# Mutating a minibinder against a DUF7674 domain-containing protein

The target is a DUF7674 domain-containing protein from Bacteria candidate phyla.

Target sequence: MADDDAMTPEELLGRLVRLFPDFAEYWNGPDNDERDSDGSFTLHGAFGEFSAYFCERYEELPAERVQALAWLLSECMADPDSDLDDAAASGFLENVAAERFHGDFERYLIGRPLEFYAQWGEGQGL

Starting binder sequence: QSDELEILRALYRALRNLAQYVQELIDENADDEEKKALRAIYKEIAREMQEVMYEIIELEEEEEEEEEEEEEESQ

This is the structural model for those sequences.
């Protein structure tokens, strides 16, 4: 998809850490290959690493923070032609849709995030 | 106190309903320019939803610290 100027990778990371402060340690941990040697990363890399954190920690996450995340996804996916939409869809929602809790998480979503997620999560619409 | 939280939750529900309605308008619309404008509105609603949720989270954490931590810390 063509590049979009809406949200930078650094801004996205900040938004995710605001919702889930523990993600900062996960992001800065030794297993994060999404950062380049100079510290740079992409929207897809931020969402990808966050999806790993989210899937690992889901059972511990407070429901209201998960709900707020769902609205962040709605904001990110408001323009379906944007790089941010692509990163949220392919870098995050696809990964979460493969998890055992996918049906529970689906209940938080509306709009385009829900439409995308439902297509992938249960194999329906593929 | 509790009244403030009730108001925020009512606001949350109203904004969620509005977001769903705007999405329906987007889905029904054939005009690309009009869809683009509706998507901008939807984006702002989604951003407002997050701010409302932050306030709810803050208030709930304050209430839990004052009242339920004392009872629920029993082993």
């Amino acid at each position: 998809m063509a590049d979009d100027d809406a949200m930078t990778p650094e801004e996205l990371l900040g938004r995710l850490v605001r919702l889930f402060p523990d993600f900062a340690e996960y992001w800065n941990g030794p297993d994060n290959d999404e950062r380049d040697s100079d510290g740079s990363f992409t929207l897809h890399g931020a969402f990808g690493e966050f999806s790993a954190y989210f899937c690992e920690r889901y059972e511990e996450l407070p429901a209201e923070r998960v709900q707020a995340l769902a609205w962040l996804l709605s904001e990110c996916m408001a323009d379906p032609d944007s790089d941010l939409d692509d990163a949220a869809a392919s870098g995050f929602l696809e990964n979460v849709a493969a998890e055992r809790f996918h049906g529970d998480f689906e209940r938080y979503l509306i709009g385009r995030p829900l439409e995308f997620y439902a297509q992938w999560g249960e194999g329906q619409g593929l | 106190q509790s009244d403030e939280l009730e108001i925020l939750r009512a606001l949350y529900r109203a904004l969620r309903n509005l977001a769903q309605y705007v999405q329906e308008l987007i889905d029904e619309n054939a005009d690309d320019e009009e869809k683009k404008a509706l998507r901008a509105i939807y984006k702002e609603i989604a951003r407002e939803m997050q701010e409302v949720m932050y306030e709810i989270i803050e208030l709930e954490e304050e209430e839990e610290e004052e009242e339920e931590e004392e009872e629920e810390e029993s082993q």

All structures and outcomes here are model predictions, and none has been checked by experiment.

## E51->A

The starting binder is the first reference. Its E51, on helix 2, forms a salt bridge with target R18. Alanine here is predicted to be very harmful, leaving no reliable binding pose. Removing the charge that pairs with R18 is the likely cause.

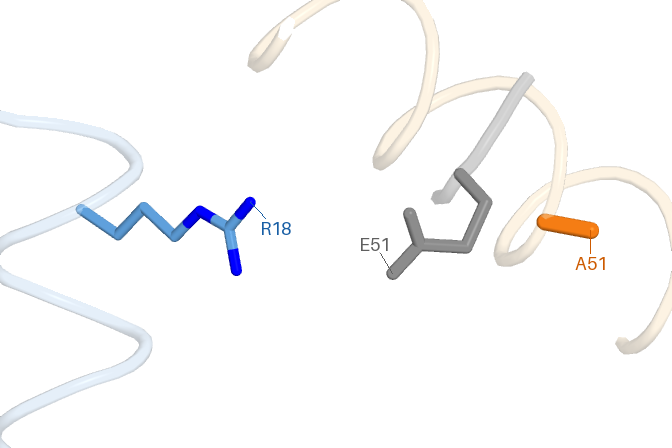
E51->A beside target R18, with the old side chain gray, the new one orange and target residues blue. Each close-up shows one of several predicted models, with close polar atoms joined by dashes; some don't hold up in repeat predictions, and the text doesn't count them.

## A46->H

Binder A46, also on helix 2, rests against target S74 and E75. Histidine brings a large predicted loss, and the binder cannot be placed with confidence. The ring probably needs more room than this spot offers.

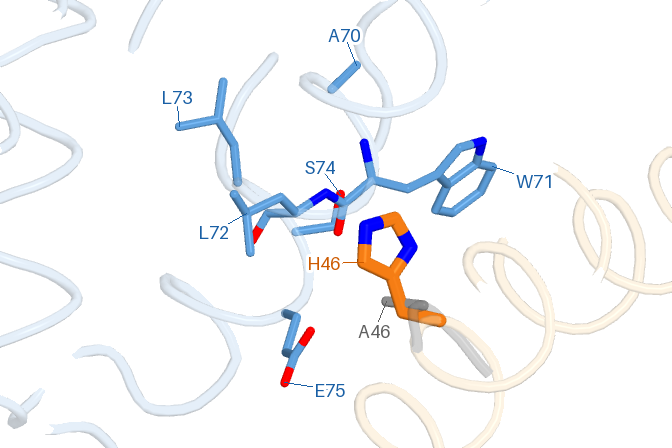
A46->H overlaid on the reference pose, near target W71, S74 and E75.

## R39->K and I57->K

Toward opposite ends of helix 2, R39 touches target P80 and I57 lies against target E64 and R65. Two lysines are predicted to be very harmful, with no dependable pose. K57 could put a positive charge beside R65, but either mutation may be responsible.

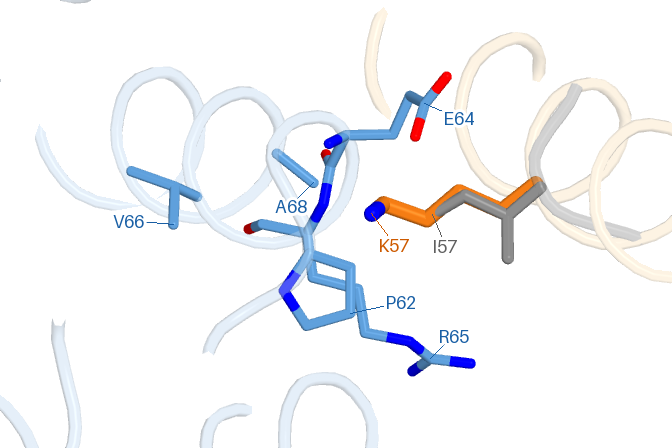
I57->K overlaid on the reference pose, near target E64 and R65.

## R16->A and Y54->E

R16, on binder helix 1, leans on target W71, while Y54 on helix 2 covers target R18 and L19. The predicted loss is large, and no convincing complex emerges. Both mutations remove packing surface, and a carboxylate may suit greasy L19 poorly; their effects cannot be separated.

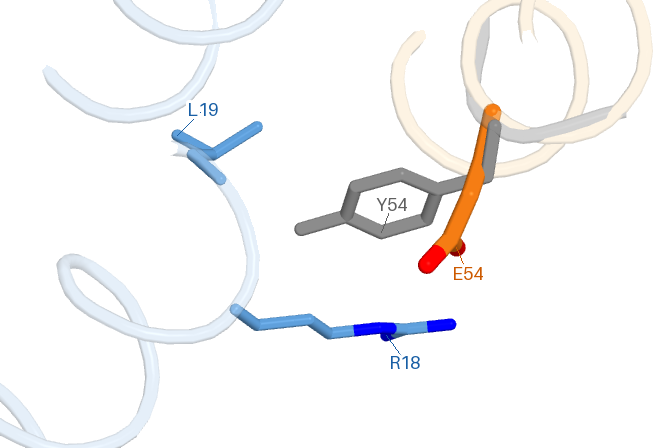
Y54->E overlaid on the reference pose, near target R18 and L19.

## M53->F and Y54->H

Binder M53 nestles against target E64, Q67 and A68, one position from Y54 and its R18 and L19 contacts. This pair is also predicted to be very harmful, leaving the pose uncertain. Rigid phenylalanine may fit worse than flexible methionine, or histidine may be too polar for L19.

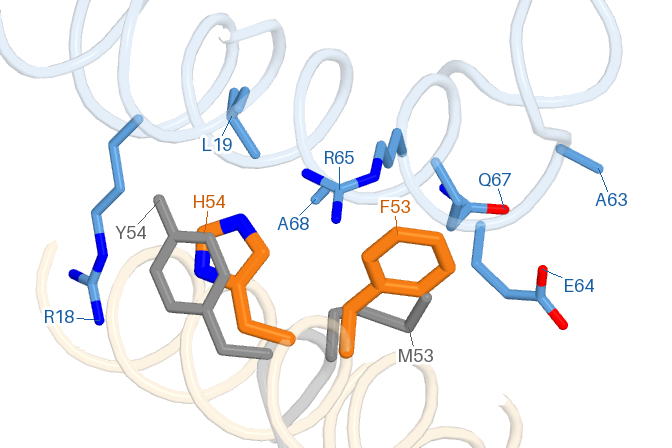
M53->F and Y54->H overlaid on the reference pose, near target R18, L19, E64, Q67 and A68.

## M49->L and M53->H

On helix 2, M49 contacts target W71, and M53 contacts E64, Q67 and A68. The design is a predicted loss. Both new residues keep those partners, and binder Q50 gains a hydrogen bond to R18. However, Q50 loses its bond to E75, binder A19 leaves W71, and Y54 leaves L19. A polar ring at 53 may shift the fit, though this pair cannot establish that.

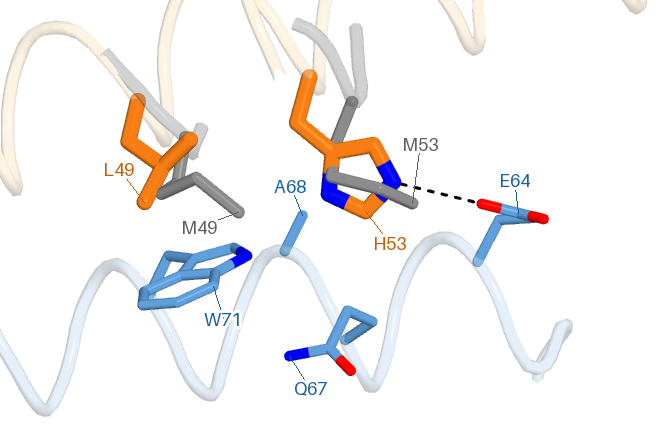
M49->L and M53->H with target E64, Q67, A68 and W71.

## R47->D

Binder R47 packs and forms a salt bridge with target E75, while lying near the like-charged R15. Reversing its charge gives a large predicted loss and no trustworthy pose. Repulsion from E75 probably outweighs any attraction to R15.

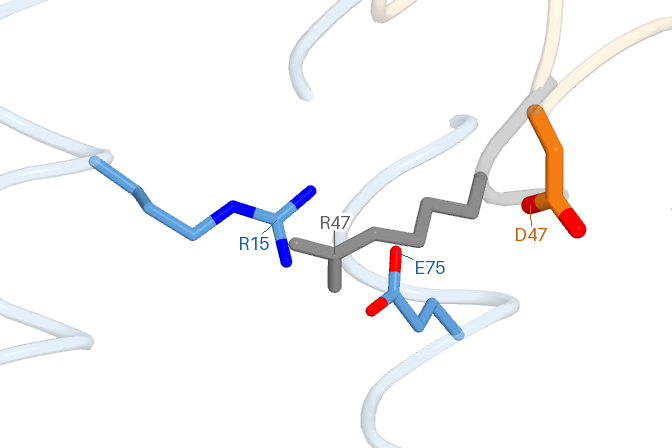
R47->D with target R15 and E75.

## E61->L

Late in helix 2, E61 makes a salt bridge with target R65. Leucine is predicted to be very harmful, and the model finds no reliable placement. A hydrocarbon side chain cannot replace the charge pair, which likely explains the result.

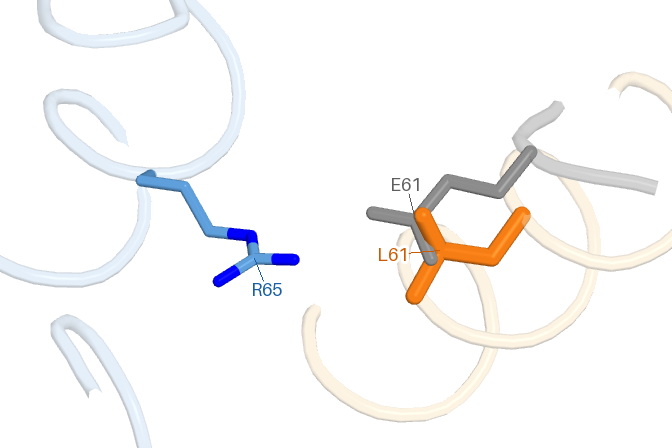
E61->L with target R65.

## Q50->D and Y54->L

Binder Q50 hydrogen-bonds to target R15 and E75 and touches W71 and L72; Y54 covers R18 and L19. Together these mutations are predicted to be harmful. L54 keeps both partners. D50 forms a salt bridge with R15 but sits near negative E75 and gives up its packing, while binder Y12 and R16 stop packing against W71. The added charge at 50 is a plausible, unproven culprit.

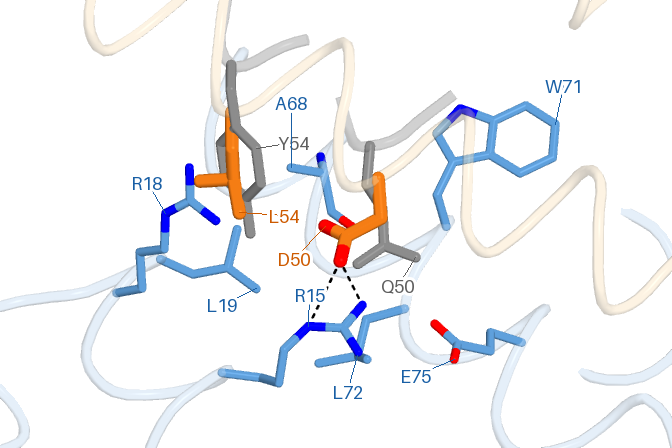
Q50->D and Y54->L with target R15, R18, L19, W71, L72 and E75.

## R39->M

This design changes only binder R39, the neighbor of target P80. The result is a large predicted loss, without a credible pose. Methionine could also pack against proline, so that contact does not explain the outcome.

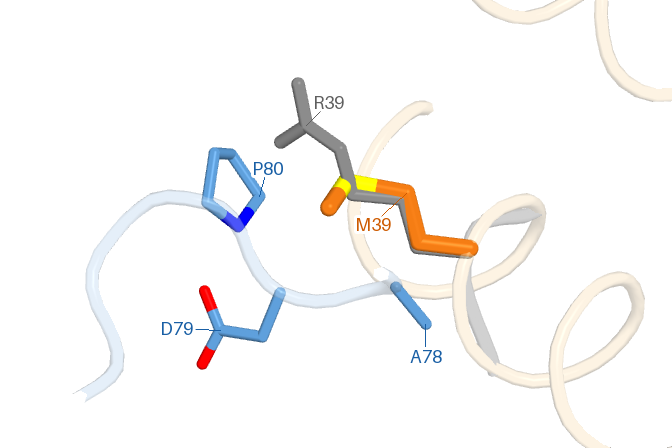
R39->M overlaid on the reference pose, near target A78, D79 and P80.

## Q50->T

Binder Q50 links target R15 and E75 through hydrogen bonds, next to W71 and L72. Threonine is predicted to be helpful, and this design becomes the reference. T50 drops the E75 bond but retains the R15 bond and both packing contacts. Its compact, uncharged side chain may suit this mixed surface, offering a hydroxyl for bonding and a methyl for packing.

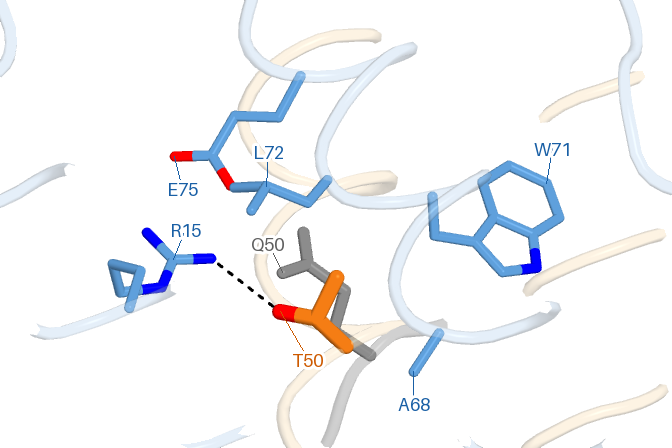
Q50->T with target R15, W71, L72 and E75.

## Y12->W

On helix 1, binder Y12 hydrogen-bonds to target W71. Against the T50 reference, tryptophan is a large predicted loss, with no dependable pose. It lacks tyrosine's hydroxyl and is bulkier, and either difference could matter.

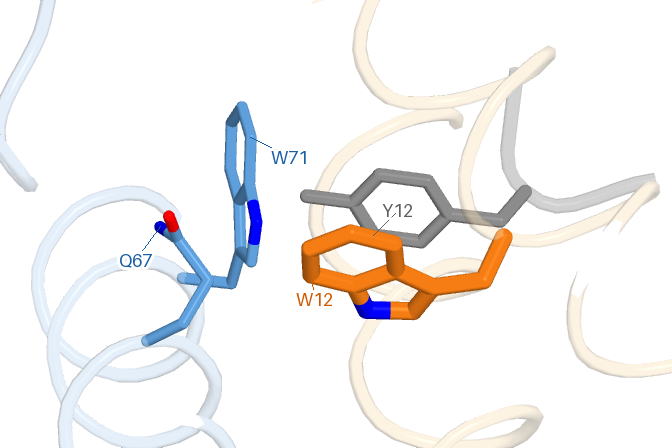
Y12->W with target Q67 and W71.

## Y12->F and T50->I

Binder Y12 bonds to target W71, while T50 bonds to R15 and touches W71 and L72. The combination is predicted to be very harmful, leaving the binder's position unresolved. Each mutation removes a hydroxyl, suggesting that at least one of these hydrogen bonds matters.

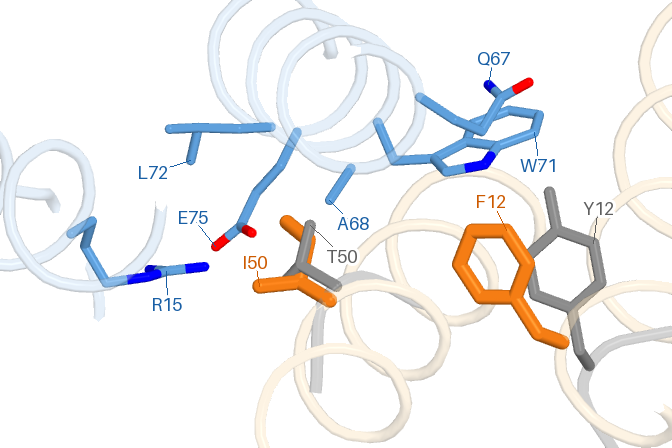
Y12->F and T50->I with target R15, W71, L72 and E75.

## E60->K

Binder E60 sits close to target E64, which is also negative. Lysine is predicted to be harmless but no improvement, so the reference stays. K60 packs against E64 and forms a salt bridge with it. Perhaps water screens this pair enough that it contributes little.

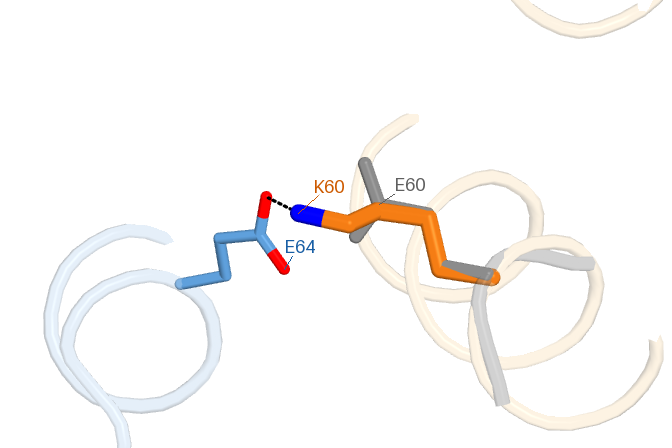
E60->K with target E64.

## M49->L and Y54->L

Binder M49 touches target W71, and Y54 touches R18 and L19. With T50 in place, the two leucines are a predicted gain and become part of the reference. Both keep their partners, while T50 gains a hydrogen bond to the L72 backbone and binder E58 a salt bridge with R18. The leucines may let helix 2 settle more snugly, though neither can be credited alone. Each appeared earlier in a losing pair, so a combined loss need not condemn both mutations.

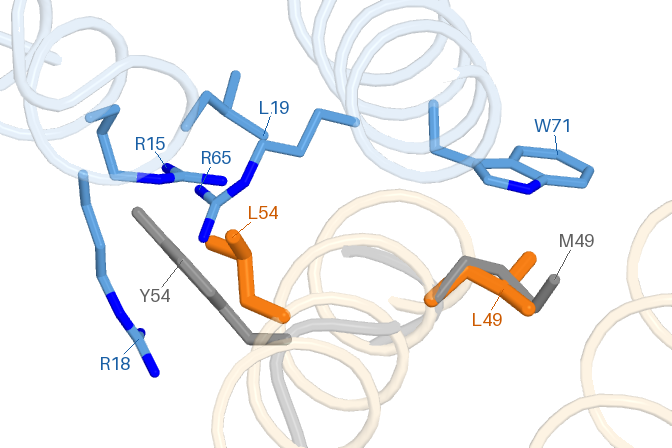
M49->L and Y54->L with target R18, L19 and W71.

## R39->Q

Binder R39 still rests on target P80. Glutamine brings essentially no predicted change and is not carried forward. Q39 only grazes A78 and P80, but binder K36 gains salt bridges with target D79 and D81, which may compensate. Arginine is therefore dispensable here, although methionine was tried on a different reference.

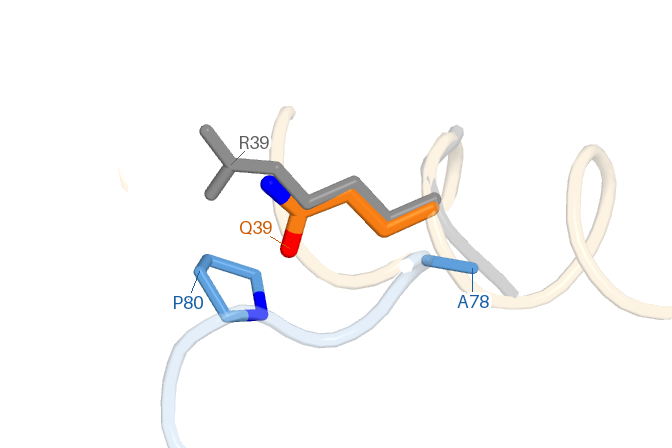
R39->Q with target A78 and P80.

## What the target wants from a binder

The best design carries M49->L, Q50->T and Y54->L. It is a large predicted gain over the start, with a confidently modelled interface.

Final binder sequence: QSDELEILRALYRALRNLAQYVQELIDENADDEEKKALRAIYKEIARELTEVMLEIIELEEEEEEEEEEEEEESQ

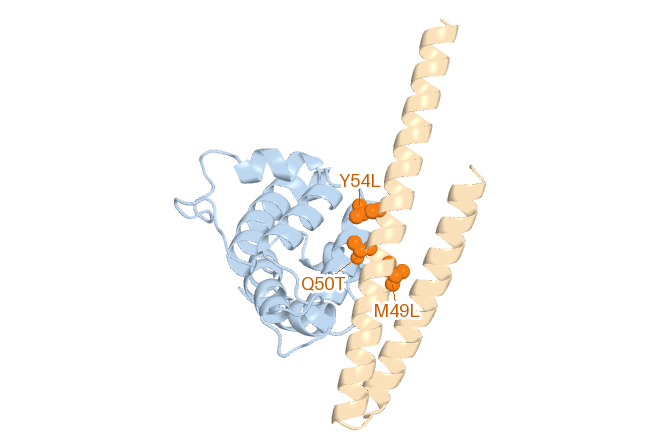
The final complex, with the target pale blue, the binder pale orange and side chains that differ from the start as orange spheres.

The predictions favor surrounding target W71 with binder Y12, R16, A19 and L49, keeping tyrosine at 12. Along helix 2, they favor small alanine at 46 and compact, neutral threonine at 50, which bonds to the L72 backbone in the final model. Nonpolar M53, L54 and I57 cover the surface around target A68, L19 and R65.

They also favor complementary charges: binder R47 for target E75, E61 for R65, and acidic residues near R18. E51 matters in the starting design, while E58 supplies that bridge in the final one. Repairing the charge clash at 60 offers no predicted benefit.

The predictions argue against histidine at 46, tryptophan at 12, methionine at 39, and removing or reversing the charges tested at 47, 51 and 61. Aspartate or isoleucine at 50, rings at 53, polar replacements at 54 and lysine at 57 also look risky, though that evidence comes only from paired mutations.